Reshaping an antibody interface with a DUF3489 protein

The target, a DUF3489 domain-containing protein from Hyphomicrobiales: MAPGRGEPPVTKISKSSKNAVASTKAQKIISLLQRNAGATIAELSKATGWQAHSVRGFLSGTLKKRGFQIKSSQKEGKPRRYVIAGGDQ

The starting antibody Fv, heavy and light chains: VH: EVQLVESGAEVKKPGSSVKVSCMASGGSFSNSAFSWVRQAPGQGLEWMGGIILKFGLANYAQKFQGRVTITADASTSTVYMELSSLRSEDTAVYYCARDISVDDDDYGNDAMDVWGQGTTVTVSS VL: QSALTQPASLSGSPGQSITISCSGSSSNIGFGDYVSWYQQHPGKAPKLIIYDVSKRSSGVSDRLSGSKSGTTASLTISGLQAEDEADYYCSSRTSGGKAVFGGGTKLTVL

The predicted pose of the binder on its target:
Amino acid sequence: MAPGRGEPPVTKISKSSKNAVASTKAQKIISLLQRNAGATIAELSKATGWQAHSVRGFLSGTLKKRGFQIKSSQKEGKPRRYVIAGGDQ
Amino acid sequence: EVQLVESGAEVKKPGSSVKVSCMASGGSFSNSAFSWVRQAPGQGLEWMGGIILKFGLANYAQKFQGRVTITADASTSTVYMELSSLRSEDTAVYYCARDISVDDDDYGNDAMDVWGQGTTVTVSS
Amino acid sequence: QSALTQPASLSGSPGQSITISCSGSSSNIGFGDYVSWYQQHPGKAPKLIIYDVSKRSSGVSDRLSGSKSGTTASLTISGLQAEDEADYYCSSRTSGGKAVFGGGTKLTVL
């Protein structure tokens, strides 16, 4: 028996619904970090509703694993701003 | 008021390189980002790449990856674009443009709000 | 082939409204709110008219407005005037942190 007849096609819609919610917040972080101005951890927390440690973990773990280059800059007396380039594409 | 003045027209042979300069006056150079955009005769605009000076970050369109290099010299407030291995298809007007500043402003990011006059590069044998 | 699709040409009469479409994908227009529009008269450098989807650049008439829905952005010019005759380009950032332009639309005012 060919195995392909017994396997229903995996629909992207059902898995995509759950991944789309997590992917939407992840996509929002990525889109803010790809601006020339970048973003602070506080700005990313506010935009996603994530706690700061979750945002930091996403930057240091998930984005690096996906191949993004992460750069940052800080003016004296101002929060550090982060920017990314490269990645999935 | 920010102004961008590009270097003069160039005629190049196939296989050579060209380096176009873009001098910025007015505004804050180090807080700026710049893009290079070209336009072949009778054709549309094509983004080649850009540089965010504050972060020292350059990014290039896939089509030009490996042939284009964008650099800056803060002491002269000048951005450069170098395109190597030139072909006749590289004949175009090359524009530099300032992207919106990286600090808080109303322009948003990634828009090209100030443009140079363009540099014509002709590649012919 | 441009990643952002615009009609090659459009025309309208003075006083009419026209809308220029810019169709992309989830990896550009649908990725974030980074759509901009540029006007280019013959022999001139492009000029920024709209940024961040709907914000007008300084000195741009309120006859020009921008919007997007899903993966399609739109530029609307109301009350067409002869000075509006130009080439129009949309642009968007992509999920890879790069930028792309649409193929351009030649607008003729008849």

Numbering is sequential along each chain. Antibody residues are labelled heavy or light, and all others belong to the target.

The site spans a helix ending near Gln34, a loop carrying Arg35 and Asn36, and strands at Lys71 to Ser73 and Arg81 to Ala85, with Lys75 in the loop between them. At the start, the light chain meets the helix and heavy CDR2 meets the strands. All structures and binding effects here are model predictions, so experiments might show something different. Each round makes one or more swaps in the working design, the best so far.

1. Heavy phenylalanine 55 to leucine comes with heavy asparagine 59 to leucine. The phenylalanine lies across Lys71, Ser72, Ser73, Arg81 and Val83, while the asparagine grazes Ala85. Carrying both swaps, the binder forms a weaker predicted interaction than the starting design, which stays. No reliable binding arrangement emerges, and neither swap can be blamed alone.

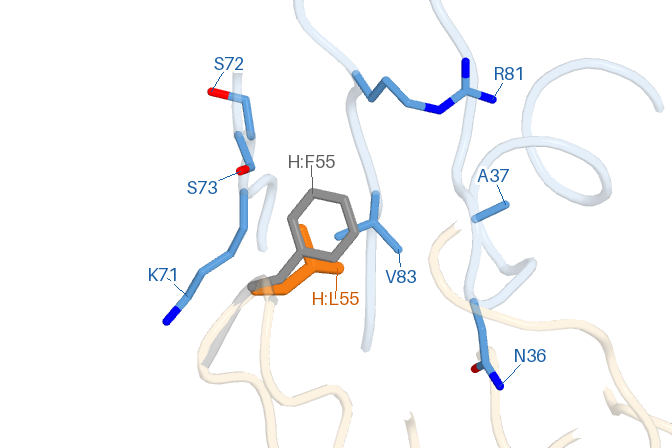
Heavy phenylalanine 55 (gray) to leucine (orange), overlaid on the earlier pose, with target residues including Ser73, Arg81 and Val83 in blue. Each close-up shows one of several predicted models, with close polar atoms joined by dashes; a bond that most other predictions lack is treated as absent in the text.

2. Heavy lysine 54 to isoleucine replaces a residue that rests against Ser73, near the likewise positive Lys75. Against the target, the variant is predicted to perform better, and it becomes the working design. The isoleucine backbone hydrogen-bonds to Ser73, heavy Asn31 bonds to Lys75, and heavy Phe55 reaches Tyr82. Relief of charge repulsion probably contributes.

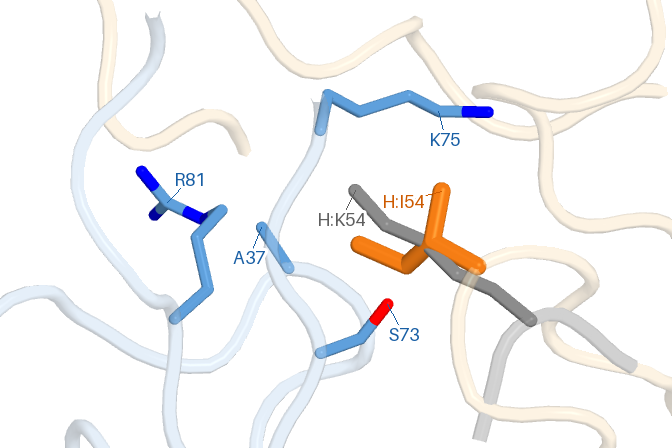
Heavy lysine 54 to isoleucine, with target Ser73, Lys75 and Arg81.

3. Heavy isoleucine 54 to glycine and heavy phenylalanine 55 to proline replace the residue bonded to Ser73 and the ring covering the strands. Under these swaps, the interface is expected to become far weaker, so both are dropped. The binder cannot be placed with confidence, perhaps because the pair removes bulk and alters the loop's backbone shape.

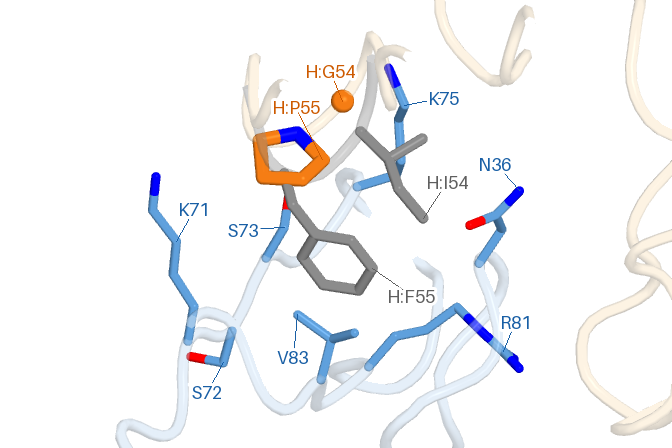
Heavy isoleucine 54 to glycine and phenylalanine 55 to proline, overlaid on the earlier pose, with target Ser73 and Arg81.

4. Heavy leucine 57 to isoleucine changes the branching of a side chain touching Ala85. In the prediction, the swap seems binding-neutral, and leucine stays. Isoleucine touches Lys71 as well as Ala85, suggesting that either hydrophobic shape fits.

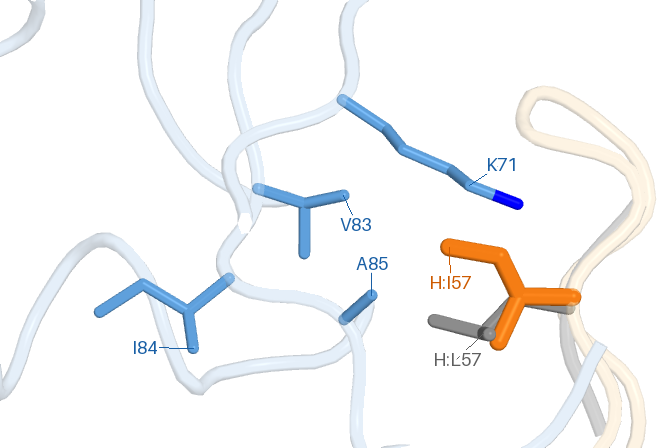
Heavy leucine 57 to isoleucine, with target Lys71 and Ala85.

5. Heavy aspartate 110 to leucine comes with light serine 95 to arginine. The aspartate sits against Arg35 and hydrogen-bonds to both the backbone and side chain of Asn36, while the serine skims Gln34. Engineered into the working design, the swaps loosen predicted binding and are dropped. The binder shifts and finds other hydrogen bonds, but leucine scarcely reaches Asn36 and arginine has no lasting partner. Losing the aspartate's bonds is a plausible cause, though not an isolated one.

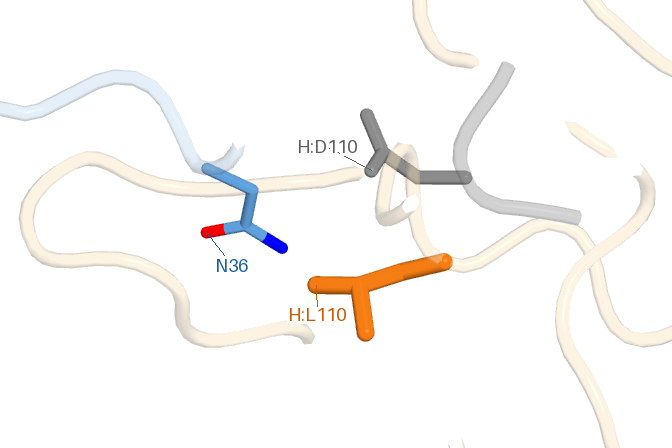
Heavy aspartate 110 to leucine, with target Asn36 and the earlier binder overlaid on the new pose.

6. Heavy phenylalanine 55 to leucine, now alone, replaces the ring lying on Ser72, Ser73, Arg81, Tyr82 and Val83. With this swap, computed binding comes out far weaker, so phenylalanine stays. No dependable pose is found. A smaller, branched side chain probably cannot cover the strands as a flat ring does.

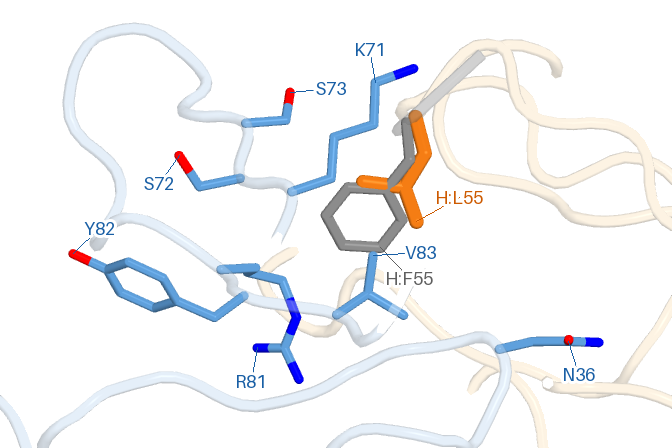
Heavy phenylalanine 55 to leucine, overlaid on the earlier pose, with target Ser73, Tyr82 and Val83.

7. Heavy aspartate 110 to lysine is paired with light glycine 96 to histidine. The aspartate engages Arg35 and Asn36, and the glycine backbone bonds to Gln34. Carrying the pair, the binder forms a far weaker modelled interaction and is set aside. Its placement is uncertain. A positive charge beside Arg35 may be repelled, though the histidine could also matter.

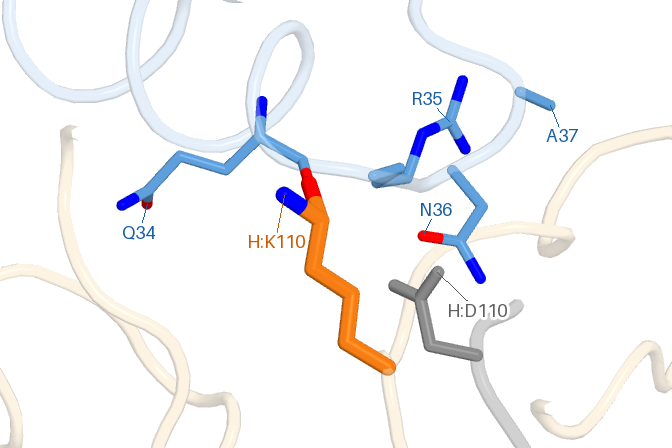
Heavy aspartate 110 to lysine, with target Arg35 and Asn36.

8. Heavy isoleucine 54 to valine trims the residue whose backbone bonds to Ser73. The variant is predicted to perform worse against the target, so isoleucine stays. That bond survives, while one from the light Phe31 backbone to Ser31 disappears. Side-chain size may matter here as well as charge, but the local contacts do not explain the loss.

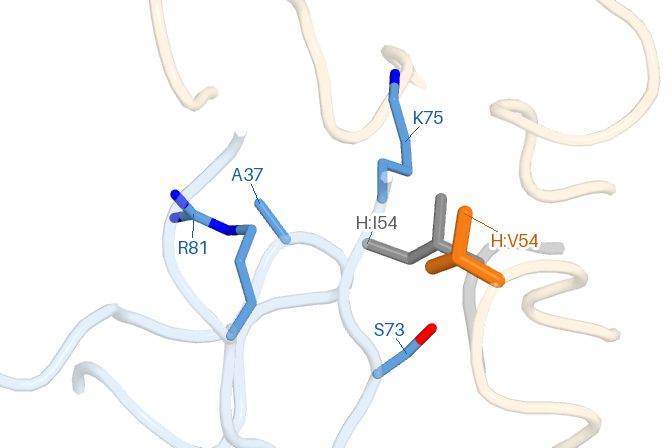
Heavy isoleucine 54 to valine, with target Ala37, Ser73 and Arg81.

9. Heavy phenylalanine 55 to methionine exchanges the ring on the strands for a flexible chain. Under this swap, the modelled interface becomes far weaker, and phenylalanine is kept. No trustworthy pose results, which suggests that hydrophobic character alone is not enough.

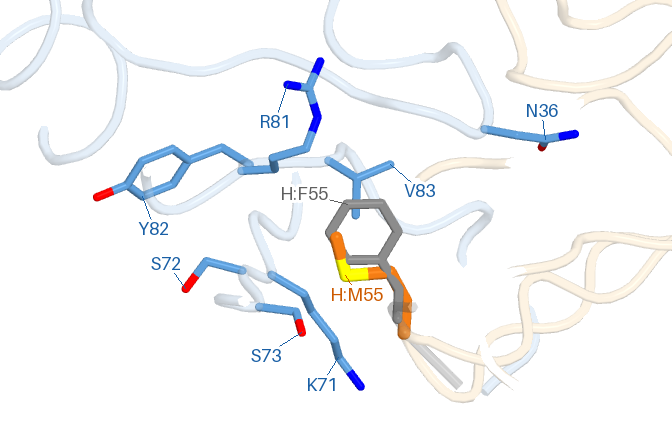
Heavy phenylalanine 55 to methionine, with target Ser73, Arg81 and Tyr82.

10. Heavy tyrosine 107 to aspartate alters a residue whose backbone bonds to Arg35. The swap seems to hurt predicted binding and is dropped. Aspartate makes no persistent target contact, although its charge might appear to suit Arg35. Tyrosine may help hold this stretch of backbone in place.

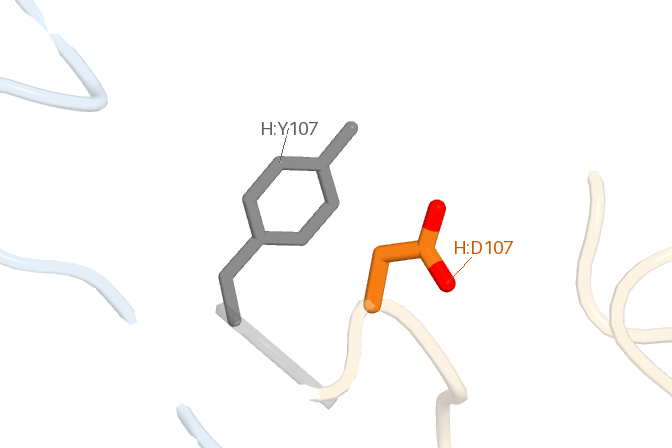
Heavy tyrosine 107 to aspartate, with the earlier binder overlaid on the new pose and no target residue near enough to draw.

11. Heavy asparagine 31 to aspartate comes with light phenylalanine 31 to isoleucine. The asparagine bonds to Lys75, and the phenylalanine lies against Ile30, Ser31 and Gln34. Engineered into the working design, the swaps tighten predicted binding, and both are carried forward. In a shifted pose, aspartate forms a salt bridge with Lys75, while isoleucine has no stable contact. The charge pairing is a plausible source of the gain, but neither swap is tested alone.

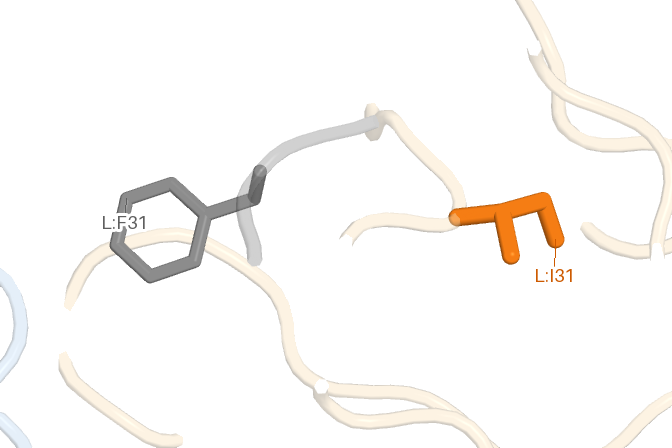
Light phenylalanine 31 to isoleucine, with the earlier binder overlaid on the new pose and no target residue near enough to draw.

12. Heavy aspartate 99 to asparagine neutralizes a residue whose backbone bonds to Asn36. With this swap, computed binding comes out weaker, so aspartate stays. The binder shifts, and both the asparagine and light Arg93 bond to Asn36. These contacts do not explain the decline, though negative charge may suit a site rich in lysine and arginine.

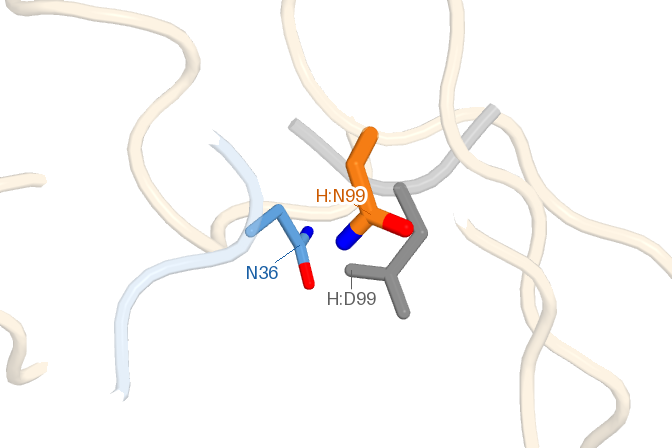
Heavy aspartate 99 to asparagine, with target Asn36.

13. Heavy phenylalanine 55 to tyrosine accompanies light tyrosine 34 to aspartate. The phenylalanine covers Ala37 and the strands, and light Tyr34 bonds to the Ser31 backbone. Carrying both swaps, the binder forms a weaker predicted interaction, and neither is kept. The pose shifts, with heavy Tyr55 retaining the ring contacts and bonding to the Ala37 backbone, while light Asp34 loses hold of the target. The light swap may be responsible, but the effects cannot be separated.

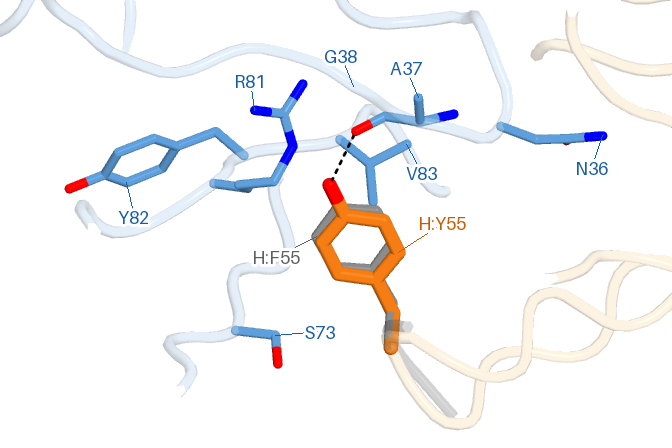
Heavy phenylalanine 55 to tyrosine, with target Ala37, Arg81 and Tyr82.

14. Heavy isoleucine 52 to arginine puts a long, charged side chain where a hydrophobic one touches Asn36. Against the target, the variant is predicted to perform far better, and it becomes the working design. Arginine keeps the Asn36 contact, lies along Val83 and hydrogen-bonds to the Ile84 backbone. As the pose shifts, heavy Ser30 bonds to Lys75, heavy Ile54 meets Arg81 and heavy Phe55 meets Gly38. Arginine's reach probably lets it bridge loop and strand, despite the site's positive charge.

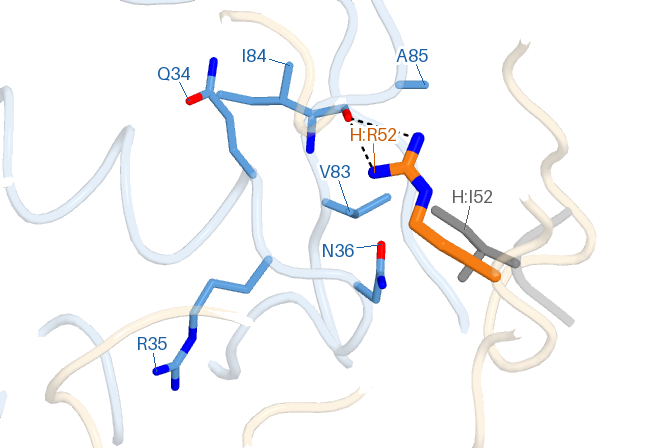
Heavy isoleucine 52 to arginine, with target Asn36, Val83 and Ile84.

15. Heavy alanine 33 to histidine enlarges a residue tucked against Asn36. Under this swap, the interface is expected to become far weaker, so alanine stays. Histidine touches Asn36 and Ala37, but the contacts just gained by heavy Ser30, Ile54 and Phe55 vanish. Its bulk may keep the neighbouring residues from seating closely.

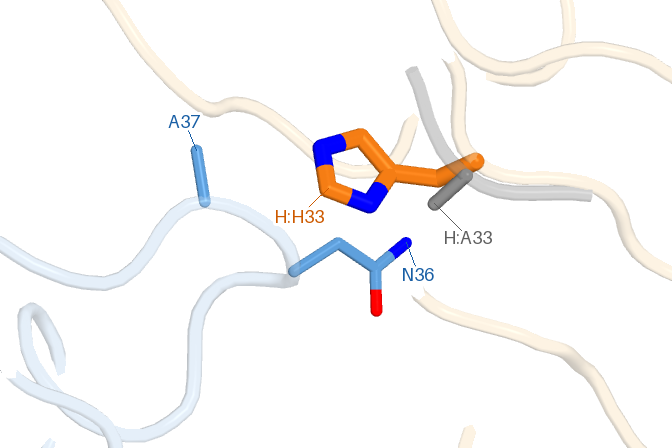
Heavy alanine 33 to histidine, with target Asn36 and Ala37.

16. Heavy phenylalanine 55 to tryptophan comes with light arginine 93 to lysine. The phenylalanine spans Ala37, Gly38 and the strands, while the arginine brushes Asn36. The pair seems to hurt predicted binding severely and is dropped. Both new residues bond to Asn36, but the binder shifts, parting heavy Ile54 from Ser73 and Arg81, and heavy Ser30 from Lys75. The larger ring may displace its neighbours, although lysine could share the blame.

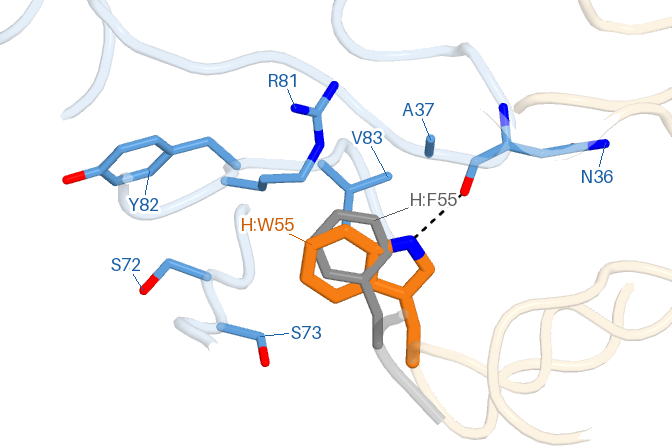
Heavy phenylalanine 55 to tryptophan, with target Asn36, Ser73 and Arg81.

17. Heavy aspartate 106 to glutamine changes a residue that touches Leu32 and Ala47 and bonds through its backbone to Lys28. Engineered into the working design, the swap roughly preserves predicted binding, and aspartate stays. Glutamine keeps Leu32 and Ala47, adds Lys46 and loses the Lys28 bond, suggesting that charge is not essential here.

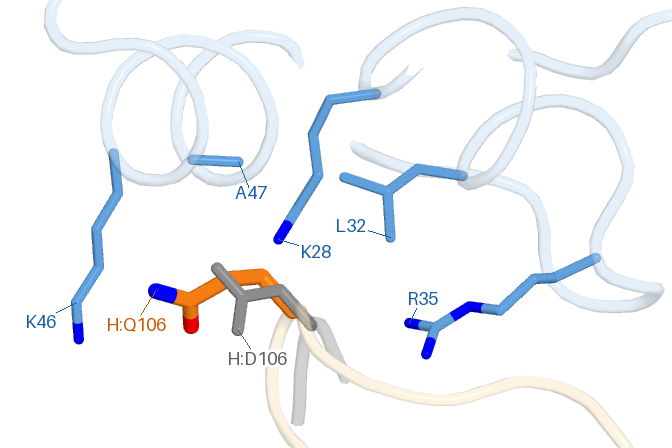
Heavy aspartate 106 to glutamine, with target Lys28, Leu32, Lys46 and Ala47.

The best design overall comes from round 14: VH: EVQLVESGAEVKKPGSSVKVSCMASGGSFSDSAFSWVRQAPGQGLEWMGGIRLIFGLANYAQKFQGRVTITADASTSTVYMELSSLRSEDTAVYYCARDISVDDDDYGNDAMDVWGQGTTVTVSS VL: QSALTQPASLSGSPGQSITISCSGSSSNIGIGDYVSWYQQHPGKAPKLIIYDVSKRSSGVSDRLSGSKSGTTASLTISGLQAEDEADYYCSSRTSGGKAVFGGGTKLTVL

It carries heavy asparagine 31 to aspartate, heavy isoleucine 52 to arginine, heavy lysine 54 to isoleucine and light phenylalanine 31 to isoleucine. It is predicted to bind far better than the start, through a confidently modelled interface carried by the heavy chain.

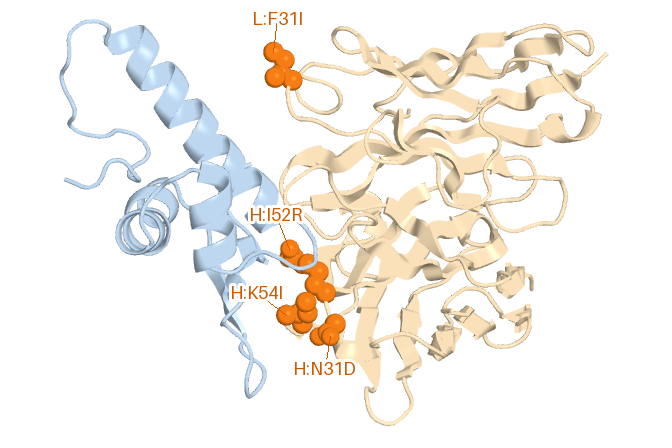
The final complex, with the target pale blue, the binder pale orange and the changed side chains as orange spheres.

Along this target's strands, the predictions favor phenylalanine at heavy 55, isoleucine at heavy 54, and an arginine at heavy 52 that reaches the Ile84 backbone. Around Arg35 and Asn36, they favor a small alanine at heavy 33, aspartate at heavy 99 and tyrosine at heavy 107. Paired swaps also point to a hydrogen-bonding aspartate at heavy 110 and an aspartate at heavy 31 facing Lys75. Heavy 57 tolerates isoleucine, and heavy 106 tolerates glutamine. The predictions argue against positive charge beside Lys75, bulk at heavy 33 and loss of the aromatic ring at heavy 55, and they suggest weighing any new hydrogen bond against the contacts lost around it.